# Mutating a minibinder against a nuclear transport factor 2 family protein

The target was a nuclear transport factor 2 family protein from Bacteroidota.

Target sequence: MKIKSLLLGLLMLVGFQIKVQAQSEDEGIKACVNNYLDGVMQGDTARLNRAFHPTAMLRSINTNTGALQDLSVRKFVATTPAGGIQGRGGSTKLISYSYIGVSAVATVELRFGDFKYVDLLSMLKFGDNWKIVSRVFSRTDLDATVRGTAAAPSAGGAPAAPKPPVVKKSSANVKPKADDGW

Starting binder sequence: NEIIEALKARKKQLQANLKEAQEDLADYKEWLKYDELERKALEANSDSPEAKKDIAELKKFEKMHRKAIADVEGEIASAKFKIKVVSELIKLAQ

Predicted complex (target, then binder):
């Protein structure tokens, strides 16, 4: 009975096409995120332009004042450090992502040596390409002695992990800047 | 033949570079479009010192994006020419 074999072959073809479609969306979202992460790592403004939609908003809370800060994506890209963060021992990581239809979110981490960002990225699919339309981010100052946790000079001073980000005193001898996303 | 396979590999690389450059061109044109729209809206609706500063910054971005467009158009033309040359070399080697 060749009709049953033909129907089974058709069902497998339909199943294969559906699976390939889903992998294509995963690949597209990861490509967008990787353009962002590699752009940051390498200081590659072309990759950053590929990752962001021109109307994208970059939003954060200034941890010193509590004020909302909106940043132009144009300024973020234009102020990209030459050579990115790679040469300074910086790192990037995709933590997670998910999507529904043509909308996606991703959580990423950017480490800049003595501080890090955790980004909540919102993305939309424009035609065949995913673009970041929003970066909501939080800055956490990193103290090199905090990584050692048992470091002697402040042994009696840390009964609990600080719940709010602690303003490091060594960073305070440089005048505070509004977050520019870098 | 090793020469033909090397030429085919070079052509494939050039075709990938061309596709990327064409996507970059479309992206830079979109960036320029939004820069111009925002600048024109500010010019029509405000003469404040803050608006004047923003207009000047947008004009700087428009200039940057026009340069990027011109550079990428040159890359596209160069890639198209190189693909044409490699394609003829493959024909001659067969």
């Amino acid at each position: 009975m060749k009709i049953k074999s033909l129907l089974l072959g058709l069902l497998m073809l339909v199943g294969f096409q559906i699976k390939v479609q889903a992998q294509s969306e995963d690949e597209g979202i990861k490509a967008c995120v990787n353009n962002y992460l590699d752009g940051v790592m390498q200081g590659d403004t072309a990759r950053l332009n590929r990752a962001f939609h021109p109307t994208a908003m970059l939003r954060s809370i200034n941890t010193n004042t509590g004020a909302l800060q909106d940043l132009s994506v144009r300024k973020f890209v234009a102020t990209t450090p030459a050579g990115g963060i790679q040469g300074r021992g910086g790192s990037t990581k995709l933590i997670s992502y998910s999507y529904i239809g043509v909308s996606a979110v991703a959580t990423v981490e950017l480490r800049f040596g003595d501080f890090k960002y955790v980004d909540l990225l919102s993305m939309l699919k424009f035609g065949d390409n995913w673009k970041i339309v929003s970066r909501v981010f939080s800055r956490t100052d990193l103290d090199a002695t905090v990584r050692g946790t048992a470091a002697a000079p402040s042994a009696g001073g840390a009964p609990a992990a600080p719940k709010p980000p602690v303003v490091k005193k060594s960073s305070a001898n440089v005048k505070p800047k509004a977050d520019d996303g870098w | 033949n090793e020469i033909i396979e090397a030429l085919k590999a070079r052509k494939k690389q050039l075709q990938a570079n061309l596709k990327e450059a064409q996507e970059d061109l479309a992206d830079y044109k979109e960036w320029l479009k939004y820069d111009e729209l925002e600048r024109k809206a500010l010019e029509a609706n405000s003469d404040s010192p803050e608006a004047k500063k923003d207009i000047a910054e947008l004009k700087k971005f428009e200039k940057m994006h026009r340069k990027a467009i011109a550079d990428v158009e040159g890359e596209i033309a160069s890639a198209k020419f190189k693909i044409k040359v490699v394609s003829e070399l493959i024909k001659l080697a067969q």

All structures and outcomes here were computed, so each verdict reflects a predicted interface rather than a measured affinity.

## The central aromatic residues and their acidic neighbors

The first variant combined Trp31Tyr and Phe61Ala. On binder helix 1, Trp31 had rested against target Asn49, Pro54, Val73 and Arg74; on helix 2, Phe61 had touched target Arg74 and Ala78. Predicted affinity decreased sharply. No reliable bound arrangement emerged, perhaps because shrinking both side chains removed too much packing surface.

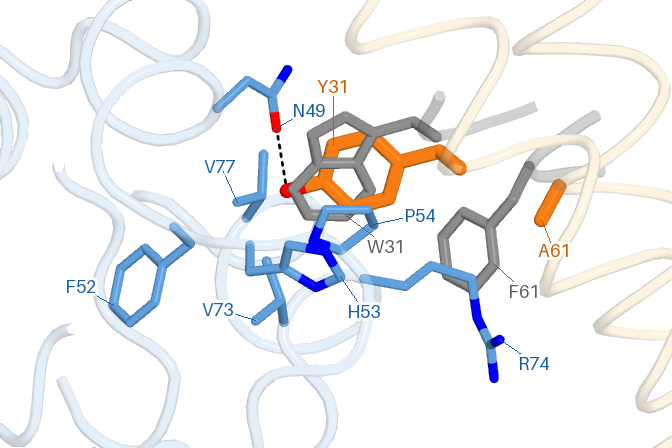
Trp31Tyr and Phe61Ala near target Asn49, Pro54, Val73 and Arg74, with old side chains gray, new ones orange and target residues blue. Throughout, dashed lines are the polar contacts of just the one model drawn; the text goes by what most predictions agree on, which may be fewer bonds.

Glu30Ser and Asp35Pro changed helix 1 of the starting design, where Glu30 lay against target Pro54 and Asp35 formed a salt bridge with target Arg74. The pair was computed to be unfavorable, and the binder's placement became uncertain. Proline may have distorted the helix, although the loss of either acid could also have mattered.

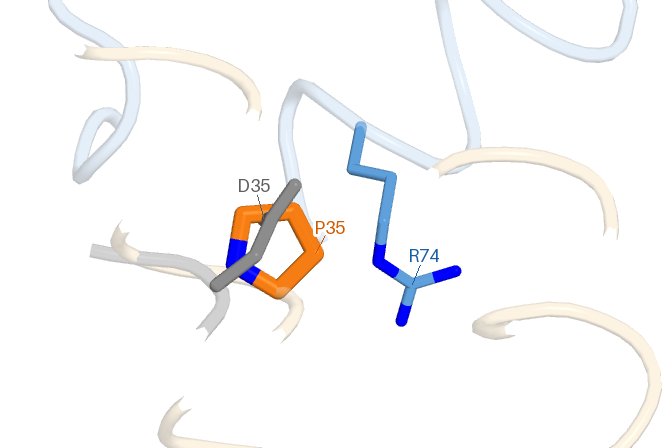
Asp35Pro beside target Arg74.

Asp27Phe and Phe61Leu replaced the helix 1 acid paired with target Lys131 and the ring touching target Arg74 and Ala78. Together they were predicted to weaken binding greatly. The new contacts could not be assigned reliably, but losing a charge pair and a flat packing surface were both plausible costs.

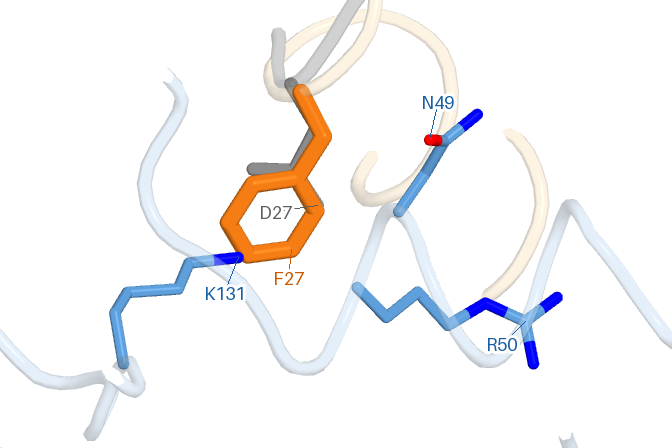
Asp27Phe, overlaid on the earlier design's pose, near target Asn49, Arg50 and Lys131.

Trp31Phe and Phe61Tyr altered the rings beside target Pro54 and Ala78, respectively, both of which also touched target Arg74. Predicted affinity increased, making this the best design so far. Phe31 retained target Asn49, Pro54 and Val73, while Tyr61 kept only Arg74. Binder Glu23 gained a salt bridge to target Arg50, and binder Asp27 settled against Asn49 and Arg50 as binder Glu20 and Tyr28 lost their packing there. The new rings may have let helix 1 sit differently.

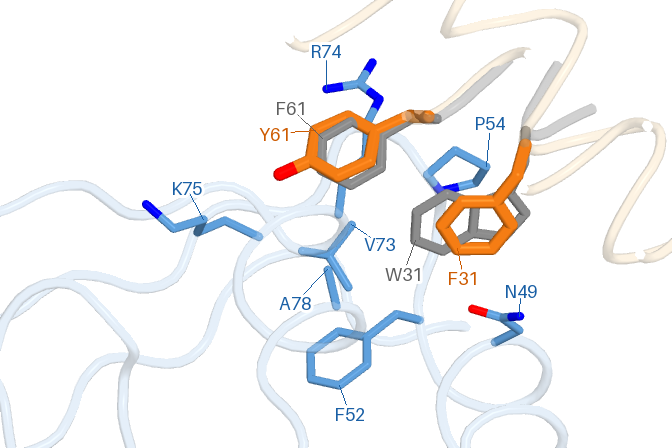
Trp31Phe and Phe61Tyr among target Asn49, Pro54, Val73, Arg74 and Ala78.

In this new background, Asp35Thr replaced an acid that both leaned on target Arg74 and paired with its charge. The variant was far inferior by the score and gave no dependable complex. Threonine lacks the charge and, being branched near the backbone, suits helices poorly; either feature could explain the result.

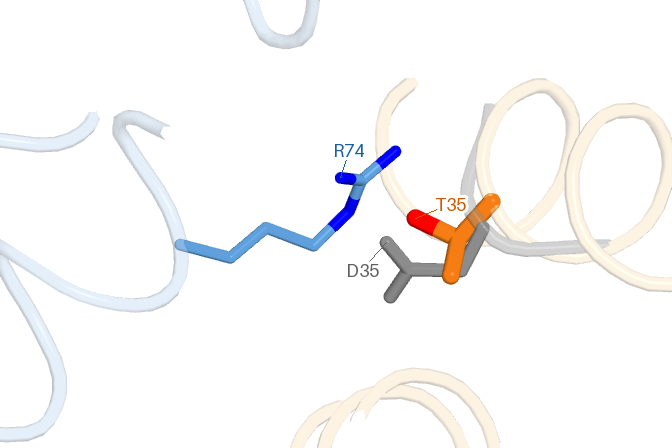
Asp35Thr, overlaid on the earlier design's pose, beside target Arg74.

Asp27Asn was next combined with Phe31Met. Asp27 had bridged target Arg50 and Lys131, and Phe31 had covered target Asn49, Pro54 and Val73. The combination was computed to be strongly unfavorable. Asn27 only grazed the target, Met31 lost Val73, and binder Glu23 lost its salt bridge. Reduced charge pairing and a flexible chain in place of a ring could both have contributed.

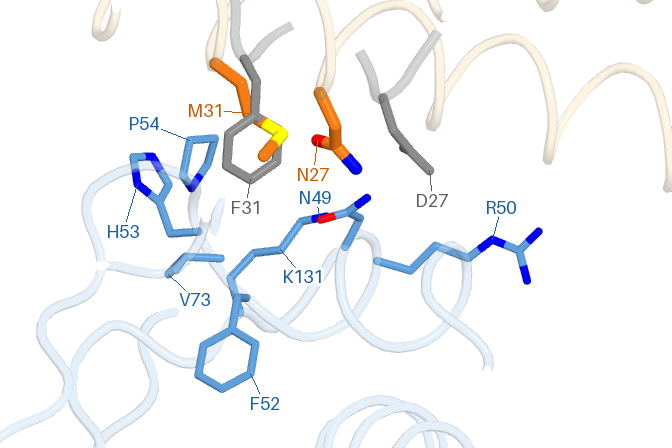
Asp27Asn and Phe31Met near target Asn49, Arg50, Pro54, Val73 and Lys131.

Tyr61Phe removed the hydroxyl from the binder ring lying on target Arg74. This reversion was predicted to strengthen binding and was kept. Phe61 reached target Arg74, Lys75 and Ala78, and binder Glu57 gained a salt bridge to Lys75, although binder Asp35 lost its packing on Arg74. A nonpolar ring probably suited the alanine and the hydrocarbon stems of the basic residues. Only Trp31Phe now distinguished the design from the start, pointing to it as the source of the earlier gain.

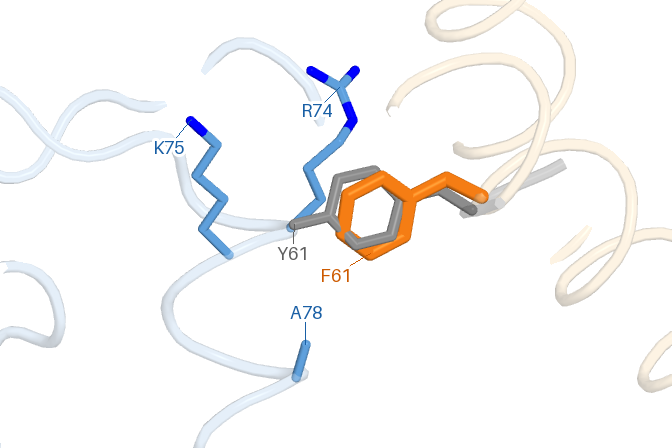
Tyr61Phe beside target Arg74, Lys75 and Ala78.

Asp27Asn alone then neutralized the binder's link to target Arg50 and Lys131. Predicted affinity decreased. Asn27 made a hydrogen bond to Lys131, but the salt bridges at this position disappeared, as did that from binder Glu23. A site between basic side chains apparently favored a full negative charge.

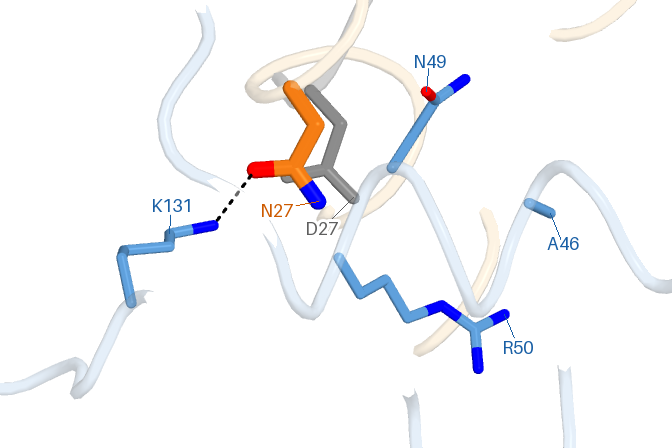
Asp27Asn near target Asn49, Arg50 and Lys131.

## The Pro54 loop and the surrounding surfaces

Phe31Met and Tyr34Leu changed neighboring turns of helix 1. Both rings had touched target Pro54, with Tyr34 also covering His53 and Thr55 in the same loop. The variant was far inferior by the score to the best design so far. Its binding geometry was unresolved, suggesting that aliphatic chains could not stand in for one or both rings.

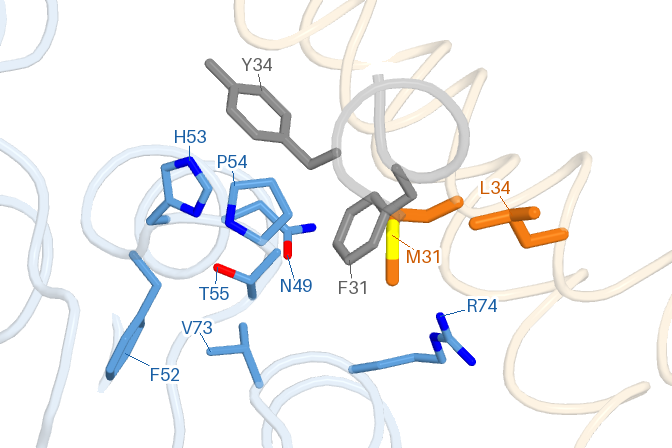
Phe31Met and Tyr34Leu near target Asn49, His53, Pro54 and Thr55.

Ser87Asn altered a helix 2 residue with no persistent target contact. Predicted affinity was essentially unchanged, and serine was retained. Asparagine likewise failed to engage the target, which probably explained the indifference.

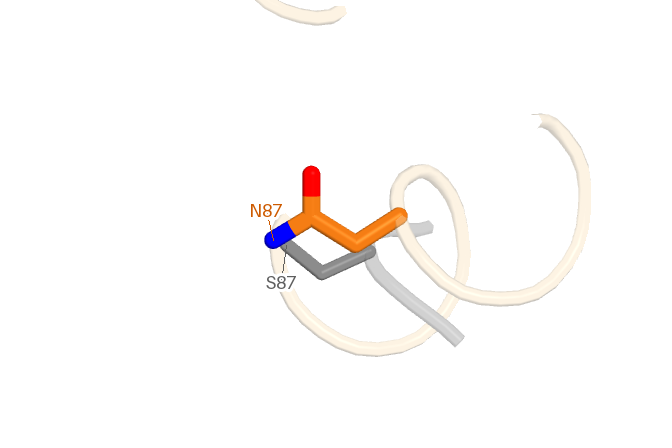
Ser87Asn, with no target residue near enough to draw.

Glu38Gly and Phe61Leu replaced a helix 1 acid paired with target Arg74 and the ring spanning target Arg74, Lys75 and Ala78. They were predicted to weaken binding severely, leaving no trustworthy model of the complex. The lost charge, glycine's flexibility and the missing ring were possible causes that could not be separated.

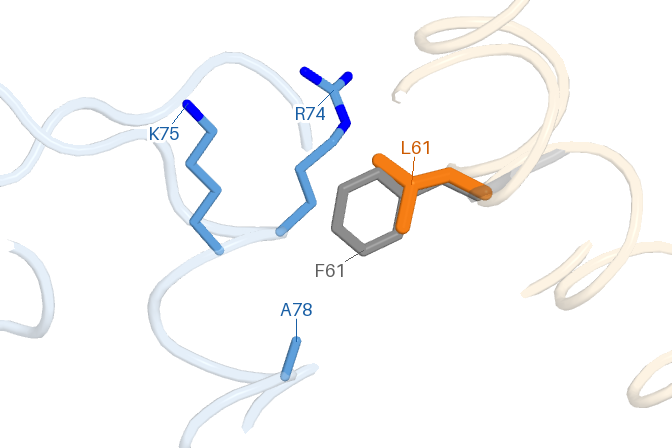
Phe61Leu, overlaid on the earlier design's pose, near target Arg74, Lys75 and Ala78.

Asp24Asn neutralized a helix 1 residue that formed a salt bridge with target Arg50. The mutation was computed to be favorable and was carried forward. Asn24 held Arg50 through a hydrogen bond, and binder Glu57 gained packing on target Lys75. With binder Glu23 and Asp27 already paired with Arg50, another negative charge may have been redundant or repelled its neighbors.

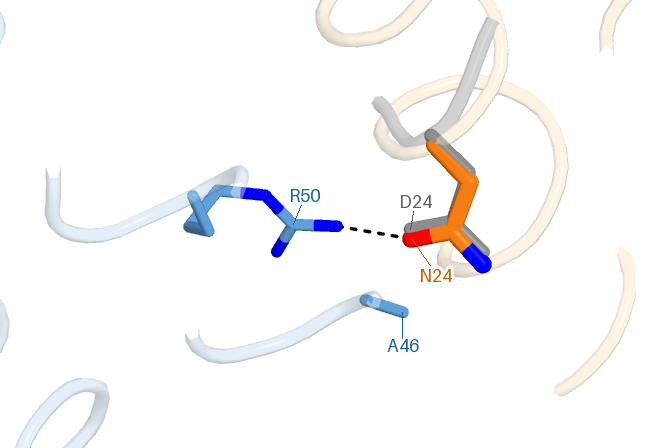
Asp24Asn near target Ala46 and Arg50.

Tyr34Lys exchanged the binder ring lying across target His53, Pro54 and Thr55. A large decrease in predicted affinity followed, and the binder could not be placed with confidence. Lysine probably lacked the broad face needed for this loop, and its charge may have been unwelcome near target Arg74.

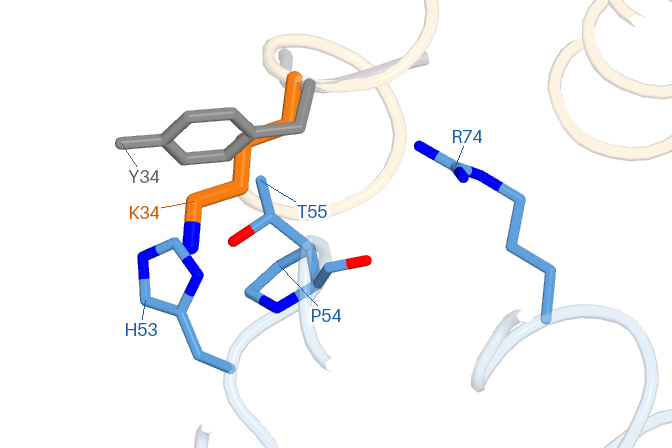
Tyr34Lys, overlaid on the earlier design's pose, near target His53, Pro54, Thr55 and Arg74.

## The patches around target Arg50 and Lys75

Glu23Lys reversed the charge of a helix 1 residue paired with target Arg50. The variant was comparable by the score and was not adopted. Lys23 lay against Arg50 despite their like charges, while binder Glu57 lost its packing on target Lys75. The salt bridge at position 23 thus seemed dispensable, perhaps because packing compensated.

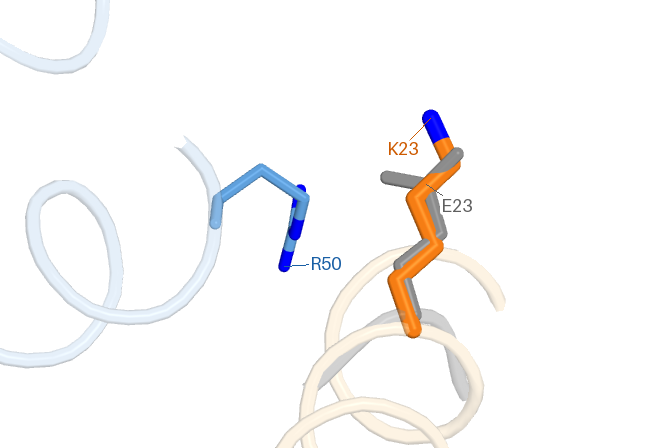
Glu23Lys beside target Arg50.

On helix 2, Glu57Trp replaced an acid that ran alongside target Lys75 and formed a salt bridge with it. The mutation was predicted to weaken binding. Trp57 still touched Lys75, but the charge pair was gone and binder Phe61 lost contact with target Ala78. The bulky ring may have disturbed its neighbor's fit.

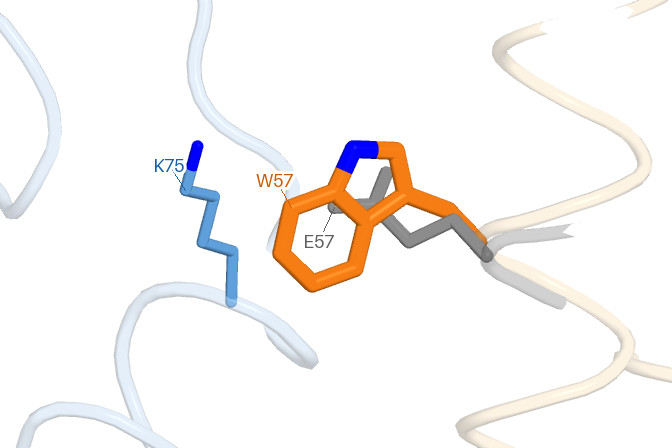
Glu57Trp beside target Lys75.

Glu23Leu and Phe31Trp changed the acid paired with target Arg50 and the ring on target Asn49, Pro54 and Val73. This variant was superior by the score, and both mutations were kept. Leu23 rested on Arg50. Trp31 preserved the ring's contacts, added target Phe52 and Arg74, and donated a hydrogen bond to the Asn49 backbone. Binder Asp27 and Glu57 lost packing on target Asn49 and Lys75, respectively. Either mutation might have supplied the gain, and tryptophan could not simply be credited, since phenylalanine had been preferred in the starting background.

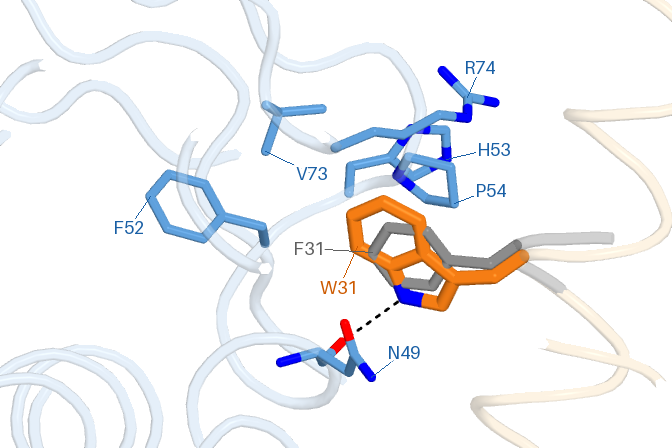
Phe31Trp among target Asn49, Phe52, Pro54, Val73 and Arg74.

## The interface as a whole

That variant was the best overall, far superior to the start by the score and with a confidently predicted interface. Because positions 31 and 61 had reverted, its only net mutations were Glu23Leu and Asp24Asn.

Final binder sequence: NEIIEALKARKKQLQANLKEAQLNLADYKEWLKYDELERKALEANSDSPEAKKDIAELKKFEKMHRKAIADVEGEIASAKFKIKVVSELIKLAQ

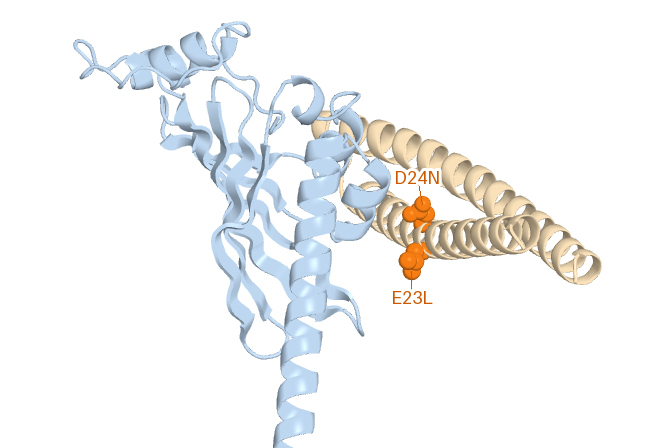
The final complex, with the target pale blue, the binder pale orange and side chains that differ from the start as orange spheres.

The predictions favored an aromatic center bordered by acids. The center comprised binder Trp31 or Phe31 against target Asn49, Pro54 and Val73, binder Tyr34 across the target's Pro54 loop, and binder Phe61, in preference to tyrosine, against target Arg74, Lys75 and Ala78. Around it, single mutations supported acids at binder position 27 for target Arg50 and Lys131, at 35 for target Arg74, and at 57 for target Lys75. Binder Glu30 and Glu38 also made contacts but were never changed alone.

Not every salt bridge was needed: near target Arg50, the predictions preferred neutral asparagine at binder position 24 and accommodated leucine at 23. They disfavored variants that replaced the central rings with nonaromatic side chains, removed the charge at 27, 35 or 57, or included proline or glycine in the contacting stretch of helix 1.